The target is a DUF7344 domain-containing protein from Halobacteria.

Target sequence: MSDEDTVEKHLSIIHHALRAARRRRVIQLMAERENKAISVRFLASQITAWEHDLPVEQATGEPYRNAYNALSQTHLPTLTDAGIIIYDSQRQVVSPGKNLQLAVLLVATNRPTVDILYEPDAQDEDESTESVNG

Starting minibinder sequence: SIEKVLFSALKEIQKDPLQRKILKYIVRQLAKEDPEFEEILKILEDNDDNDEYLTDAEVKFFVKKILQ

Backbone model:
């Protein structure tokens, strides 16, 4: 596999992991906490508060459980597959993966040219209407 | 602060050969729209030839451009 093929494949996996707002928020939270290990409960509370414009102490109940379940069942595994985090599902703790800092950079650039690394903005091609998954 | 976060991120990215290649690729894409990233790309390319890292001043410059 050529070096360019390896870079493009690696970036495609990372870009897929960055498509969800909740996953981008996890990356931001880890970076803000100086890349320390973070509990899934903390992540769920912070994401719930952020999504609902609430103080974190009110980030409870059904919205909290929804965020917790989505993190544990979908988002944290997706970030793990991209090497962005290490998810200890037994302890329900998240720590930095090898690709965390690269993900932090990509989230911070927030520029259209970075988004085209795997062609997410091929609006006139197959993706805008024919990609049935969300 | 976001500046401190990005400074630390760039410093760590350079320690991994694959991530350095990915960083260079990202900078090349950014340079298509902003000529100031061409200066950063040149530095990254020269550093690859010499197996060197961006200096702290160069990293600060890079962070400043990302945040513009």
């Amino acid at each position: 596999m050529s070096d360019e093929d390896t870079v493009e494949k690696h970036l495609s996996i990372i870009h897929h992991a960055l498509r969800a707002a909740r996953r981008r928020r996890v990356i931001q939270l880890m970076a803000e906490r100086e890349n320390k290990a973070i509990s899934v409960r903390f992540l769920a509370s912070q994401i719930t508060a952020w999504e609902h414009d609430l103080p974190v102490e009110q980030a409870t109940g059904e919205p909290y459980r929804n965020a917790y379940n989505a993190l544990s069942q979908t988002h944290l595994p997706t970030l793990t597959d991209a090497g962005i985090i290490i998810y200890d599902s037994q302890r329900q703790v998240v720590s930095p993966g090898k690709n965390l800092q690269l993900a932090v950079l990509l989230v911070a650039t927030n520029r259209p040219t970075v988004d085209i690394l795997y062609e997410p903005d091929a609006q006139d091609e197959d993706e805008s209407t024919e990609s049935v998954n969300g | 602060s976001i500046e401190k976060v990005l400074f630390s991120a760039l410093k760590e990215i350079q320690k991994d050969p694959l991530q350095r290649k990915i960083l260079k690729y990202i900078v090349r894409q950014l340079a298509k729209e902003d000529p100031e990233f061409e200066e950063i790309l040149k530095i990254l390319e020269d550093n690859d030839d010499n197996d060197e890292y961006l200096t702290d001043a160069e990293v600060k410059f890079f962070v400043k451009k990302i945040l513009q």

All structures and outcomes here are computed predictions, plausible but unchecked by experiment.

If we introduce I13W/E33Y/D34Y/F37E into the binder, should we expect improvement? I13 rests against target Q101, L102 and L105, while D34 forms a salt bridge with target R111, which F37 grazes.

Prediction: No, expect a steep decline. No reliable binding position emerges. Tryptophan may be too bulky here, though the other mutations could share the blame.

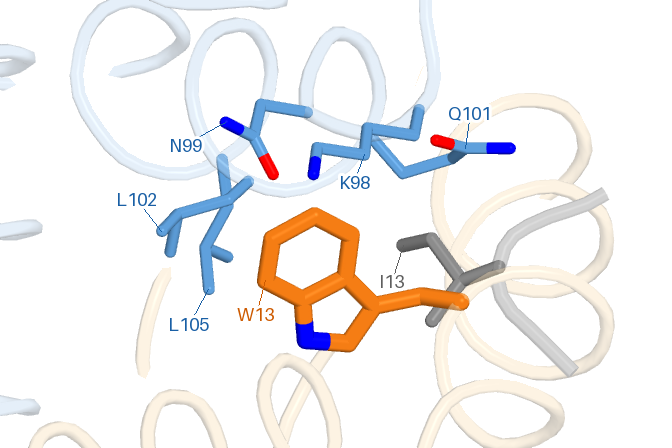
I13W beside target Q101, L102 and L105, with the old side chain gray, the new one orange and target residues blue. Dashes in these pictures mark polar contacts in a single prediction; the text goes by what most predictions agree on, which may be fewer bonds.

Is I13M/I66Q bad news for predicted binding? I13 meets target Q101, L102 and L105, and I66, in the binder's fourth helix, touches target T109.

Prediction: Yes, very bad news. Both replacements keep the same partners, so the contacts do not explain it. Flexible side chains may fit less snugly than branched isoleucine.

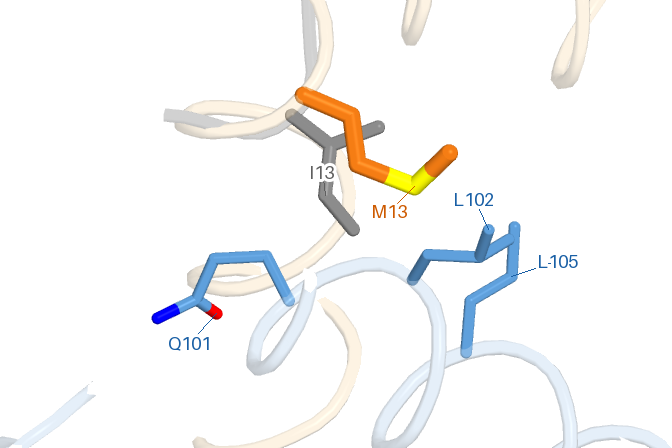
I13M with target Q101, L102 and L105.

How should Q19N/L30P compare with the baseline, our best design so far? In the binder's second helix, Q19 hydrogen-bonds to target N99 and the K98 backbone, and L30 brushes target R111 and T113.

Prediction: Likely impaired. N19 preserves the hydrogen bonds, while P30 makes no lasting contact. Proline, lacking a backbone hydrogen-bond donor, may disturb the helix.

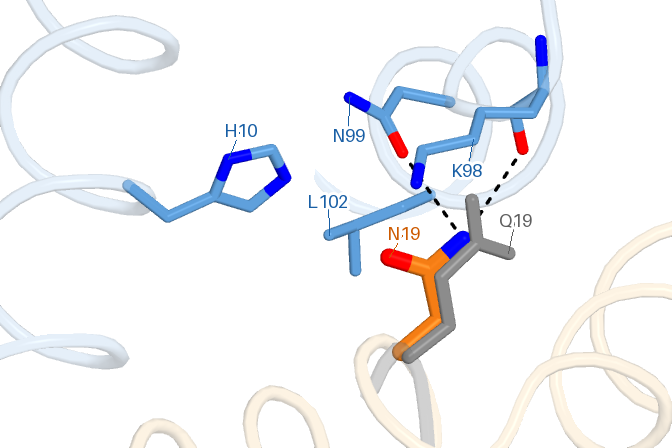
Q19N near target K98 and N99.

After A9N/L18Q/Y25L/Q29Y, does predicted binding go down? A9 touches target Q101, L18 meets target H10, Y25 covers target V7 and L11, and Q29 skims target T113.

Prediction: Yes, a long way down. The binder's placement becomes uncertain. Shrinking Y25 and making two nonpolar positions polar probably costs hydrophobic packing.

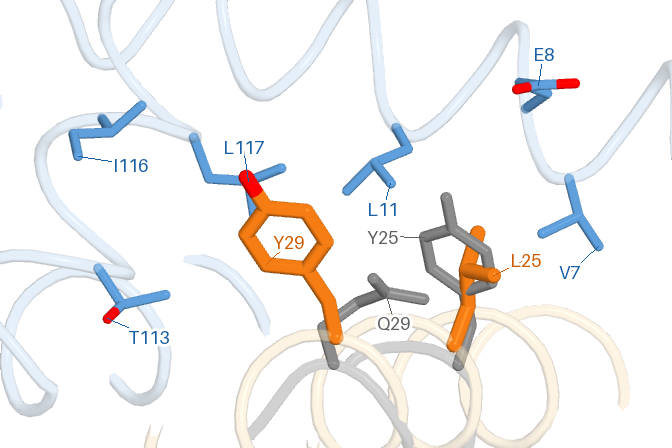
Y25L/Q29Y among target V7, L11 and T113.

What should K4H/E12P/I13K/D16K do to the interaction? E12 and I13 share target Q101, I13 also reaches target L102 and L105, and D16 grazes target K98.

Prediction: It loosens greatly, leaving no dependable arrangement of the complex. Proline in the first helix and a charge facing the target's leucines are both plausible causes.

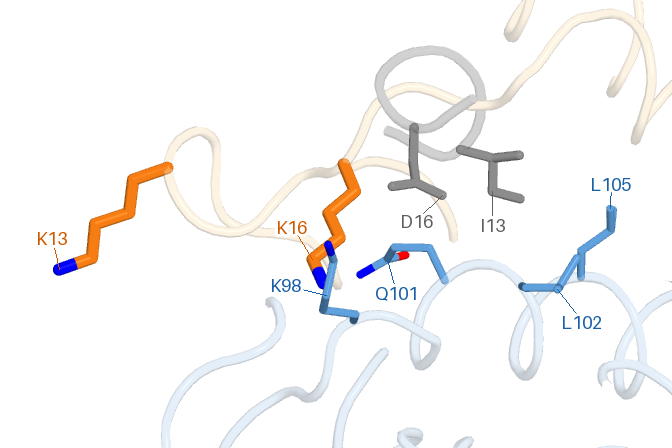
I13K/D16K, overlaid on the baseline's pose, with target K98, L102 and L105.

Is predicted binding diminished in the K4R/Q19L/I26V/E33Q variant? Q19 bonds to target K98 and N99, and I26 nestles against target L11 and L106. K4 and E33 have no steady partners.

Prediction: Yes, greatly diminished. R4 gains a salt bridge to target E34 and V26 keeps its neighbors, but L19 trades hydrogen bonds for contact with target L102, and binder L6 leaves target L105. Those losses may outweigh the gain.

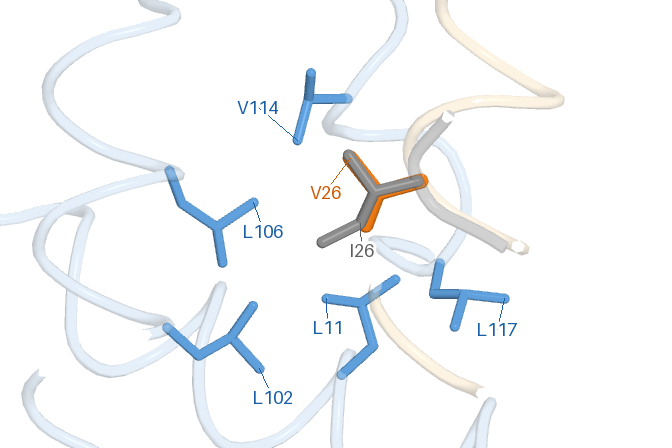
I26V beside target L11 and L106.

If we make Q19M/K65M, should we expect a better binder? Q19 links to target K98 and N99, and the backbone of K65 hydrogen-bonds to target R111.

Prediction: No, expect a large decline. M19 leans on target L102 without hydrogen bonding, and M65 disengages. Binder L6 again leaves target L105. This suggests that nonpolar contact is a poor substitute for glutamine's amide.

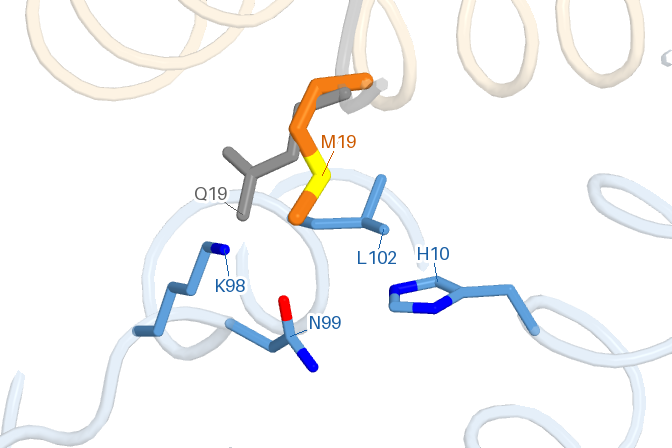
Q19M with target K98, N99 and L102.

Would A9I/E12S/I26V/L30E be bad news for modelled binding? A9 and E12 contact target Q101, I26 meets target L11 and L106, and L30 lightly touches target R111 and T113.

Prediction: Yes, decidedly bad. The binder cannot be placed with confidence. Crowding at position 9 is one possibility among several.

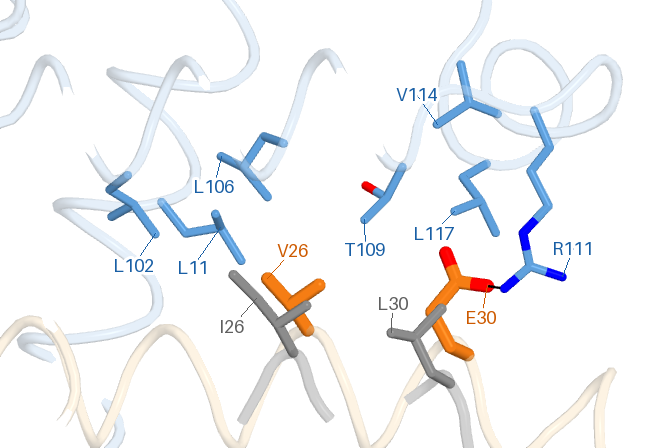
I26V/L30E near target L11, L106 and R111.

Where should L18N/L30M stand relative to the baseline? L18 lies against target H10, and L30 only just reaches target R111 and T113.

Prediction: Likely below it. M30 settles against target T109, but N18 loses the histidine contact, which may cost more than methionine adds.

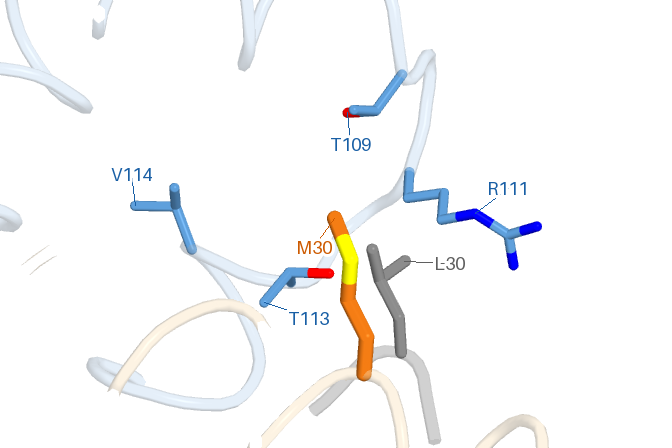
L30M beside target T109, R111 and T113.

With I26R/R28K, does predicted binding fall? I26 sits against target L11 and L106, while R28 has no regular partner on the target.

Prediction: No, it rises, and both mutations enter the baseline. R26 retains target L106 and hydrogen-bonds to the backbone of target T109, which binder L30 now contacts. K28 stays unengaged. Arginine's nonpolar stem and polar tip may suit this spot, although it is not tested alone.

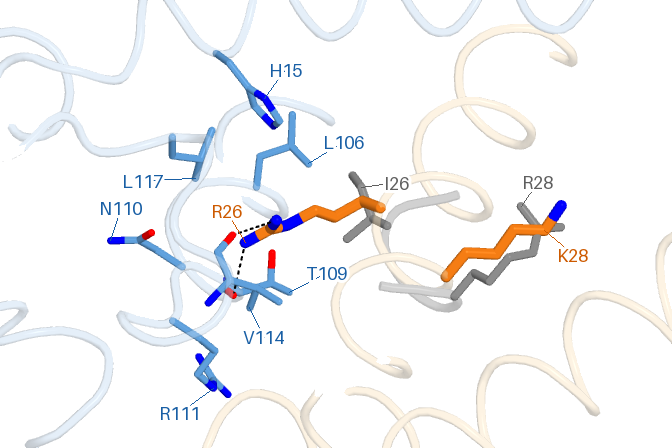
I26R/R28K with target L106 and T109.

What do we expect R26I/V59S to do to the interaction? R26 holds target L106 and T109, whereas V59, in the fourth helix, makes no steady contact.

Prediction: Nothing notable; the interaction holds and the baseline stays. I26 gives up the hydrogen bond but touches target L11, L106 and L117, and other contacts shift both ways. Either side chain apparently serves, so we should hesitate to credit arginine alone for the previous gain.

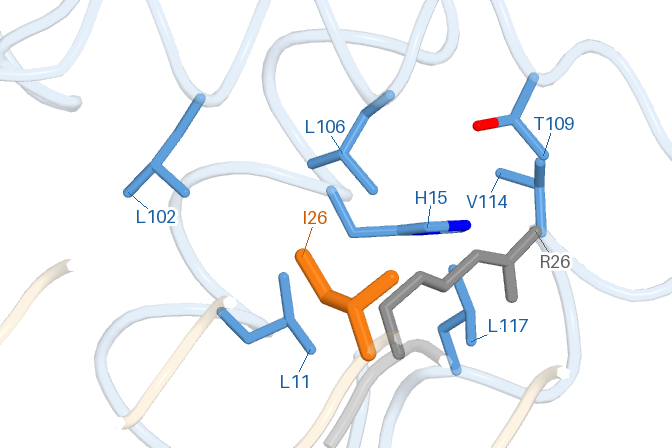
R26I among target L11, L106 and L117.

If we introduce I2E/I22D/K60L/F62L, should we expect improvement? Of these residues, only I22 engages the target, at V7, L11 and L102.

Prediction: Yes, improvement is expected, and all four mutations join the baseline. D22 hydrogen-bonds to target H10 while still touching target L11 and L102. Binder R26 adds a hydrogen bond to target T109, and K28 a salt bridge to target E4, though contacts such as binder D16's bridge to target K98 disappear. Giving the histidine a polar partner plausibly helps, but the other mutations could act through the fold.

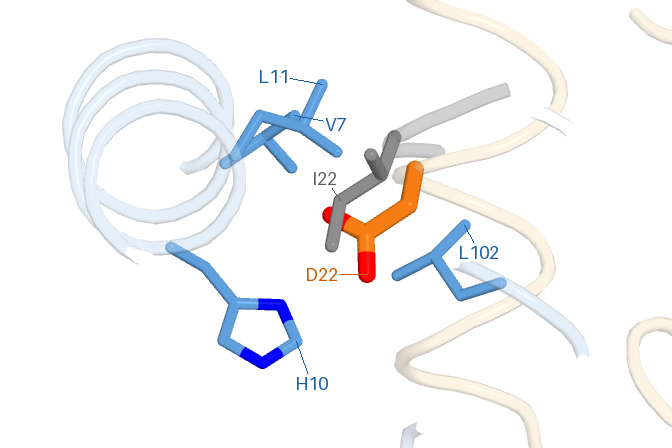
I22D beside target V7, H10, L11 and L102.

Is E12R/K21L bad news for computed binding? E12 lies on target Q101, and K21 pairs its charge with target D3.

Prediction: Yes, it is bad news. R12 keeps its partner, but L21 merely grazes target V7. The lost salt bridge is a likely cause.

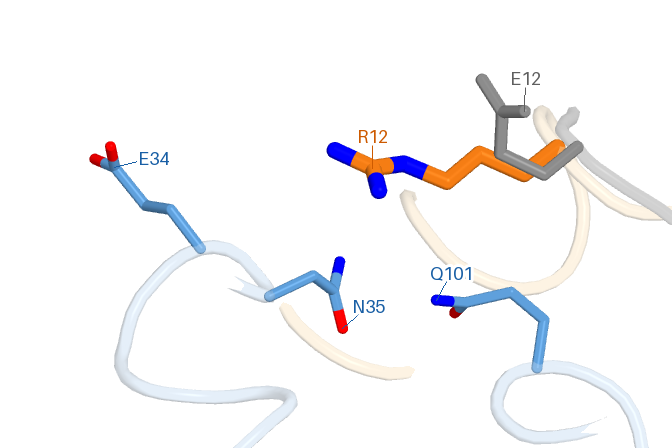
E12R near target E34, N35 and Q101.

How should A9Q/L10V/D22L/K28R fare against the baseline? A9 touches target Q101 and V104, L10 brushes target L105, D22 bonds to target H10, and K28 pairs with target E4.

Prediction: Likely much worse. No trustworthy binding position is found. Glutamine may crowd alanine's space, and leucine cannot hydrogen-bond to the histidine.

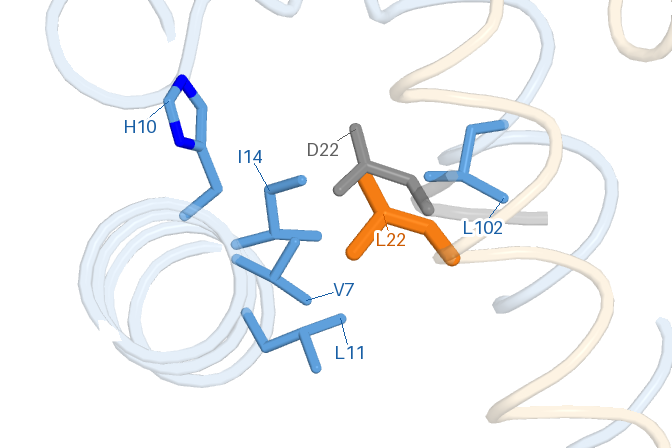
D22L with target H10, L11 and L102.

After V5Y/Q19E, does predicted binding drop? V5 touches target A31, while Q19 bonds to target K98 and N99 and rests on target L102.

Prediction: Yes, sharply. The geometry of the complex becomes uncertain. Glutamate may fail to replace glutamine as a hydrogen-bond donor, or tyrosine may be too large.

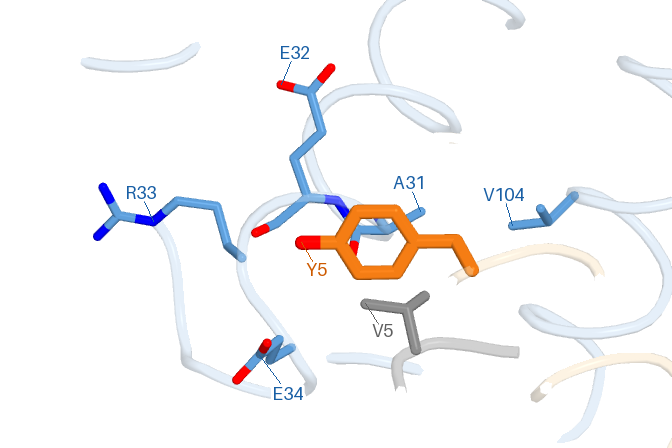
V5Y beside target A31, E32 and V104.

What is A9N/Y25R likely to do to the interaction? A9 meets target Q101 and V104. Y25 spans target V7, E8 and L11 and hydrogen-bonds to that glutamate.

Prediction: It loosens severely, with no convincing placement. Every trial enlarging A9 or replacing Y25 has fared badly, suggesting a tight space and a useful ring, though neither is tested alone.

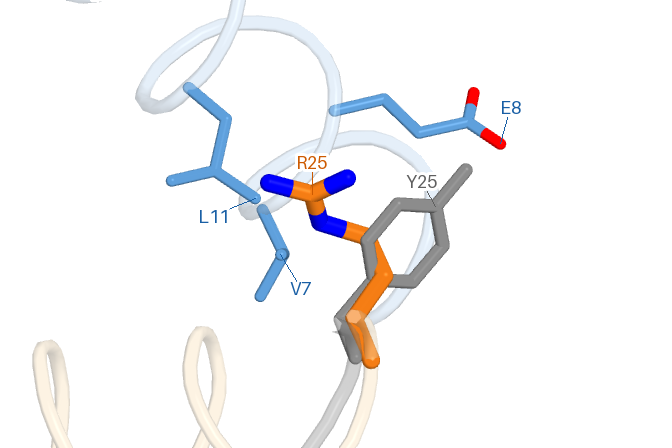
Y25R, overlaid on the baseline's pose, with target V7, E8 and L11.

Is modelled binding diminished by Q19L/D22I? Q19 hydrogen-bonds to target K98 and N99, and D22 to target H10.

Prediction: Yes, greatly. Both replacements touch target L102, and I22 also meets target V7, H10 and L11, but the hydrogen bonds vanish. Binder R26 also loses the target T109 backbone, and K28 loses target E4. Packing alone seems unable to compensate.

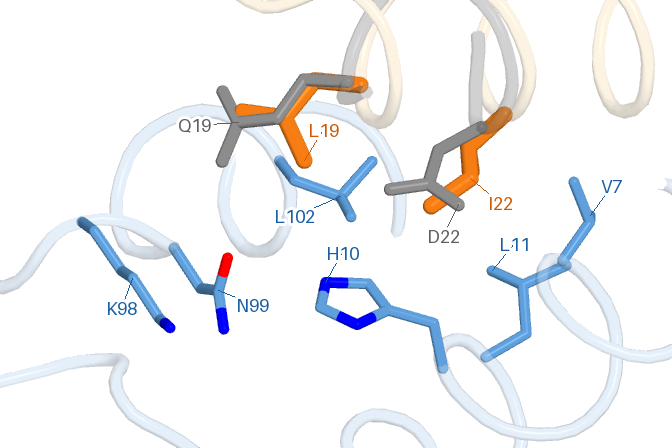
Q19L/D22I among target H10, K98, N99 and L102.

Is predicted binding reduced in the L10Y/R26F variant? L10 skims target L105, while R26 lies along target L106 and hydrogen-bonds to target T109.

Prediction: Yes, heavily reduced. Y10 presses against target L105, and F26 against target L106, T109 and V114. However, the hydrogen bonds go, and binder A9, L30 and I66 lose contacts as others form. The rings may shift the binder's seating.

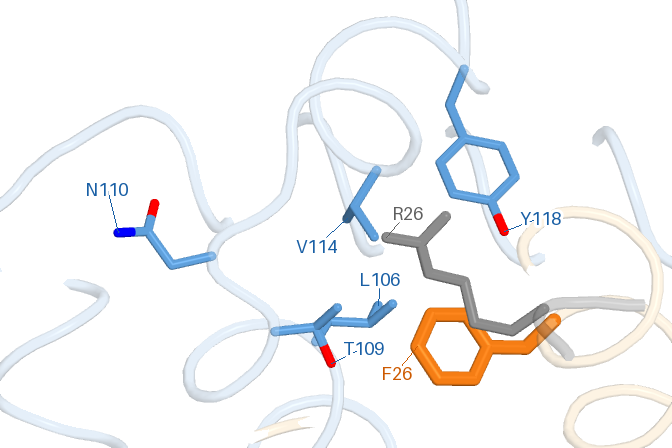
R26F with target L106, T109 and V114.

The best design overall carries I2E/I22D/I26R/R28K/K60L/F62L and is predicted to bind far better than the start.

Final sequence: SEEKVLFSALKEIQKDPLQRKDLKYRVKQLAKEDPEFEEILKILEDNDDNDEYLTDAEVLFLVKKILQ

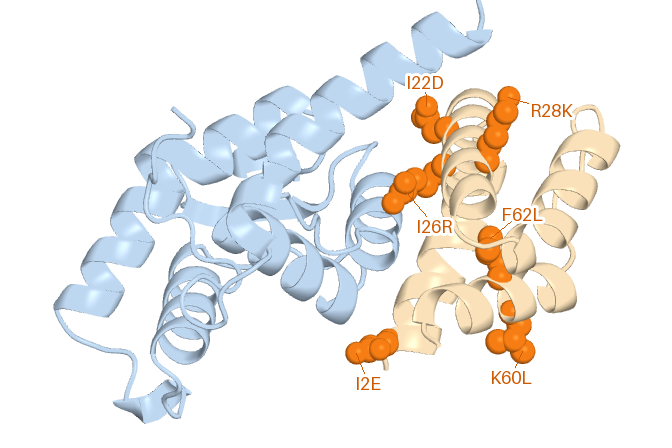
The final complex, with the target pale blue, the binder pale orange and side chains that differ from the start as orange spheres.

What, then, does this target want? Since the mutations come in groups, individual preferences remain inferences. On the binder's first helix, the predictions favor a nonpolar face: V5 against target A31, and L6, a small A9 and a branched I13 along the target helix from Q101 to A108. Binder I66 extends that packing to target T109.

On the second helix, they favor side chains with matched polar partners: the Q19 amide for target K98 and N99, an acidic D22 for target H10, and positive K21 and K28 for target D3 and E4. An aromatic Y25 covers target V7, E8 and L11. R26 links target L106 and T109, although isoleucine performs comparably in an earlier background.

The predictions argue against proline in these helices, extra bulk at positions 5 and 9, a ring or charge at position 13, and exchanging the second helix's hydrogen bonds and salt bridges for hydrophobic contact alone.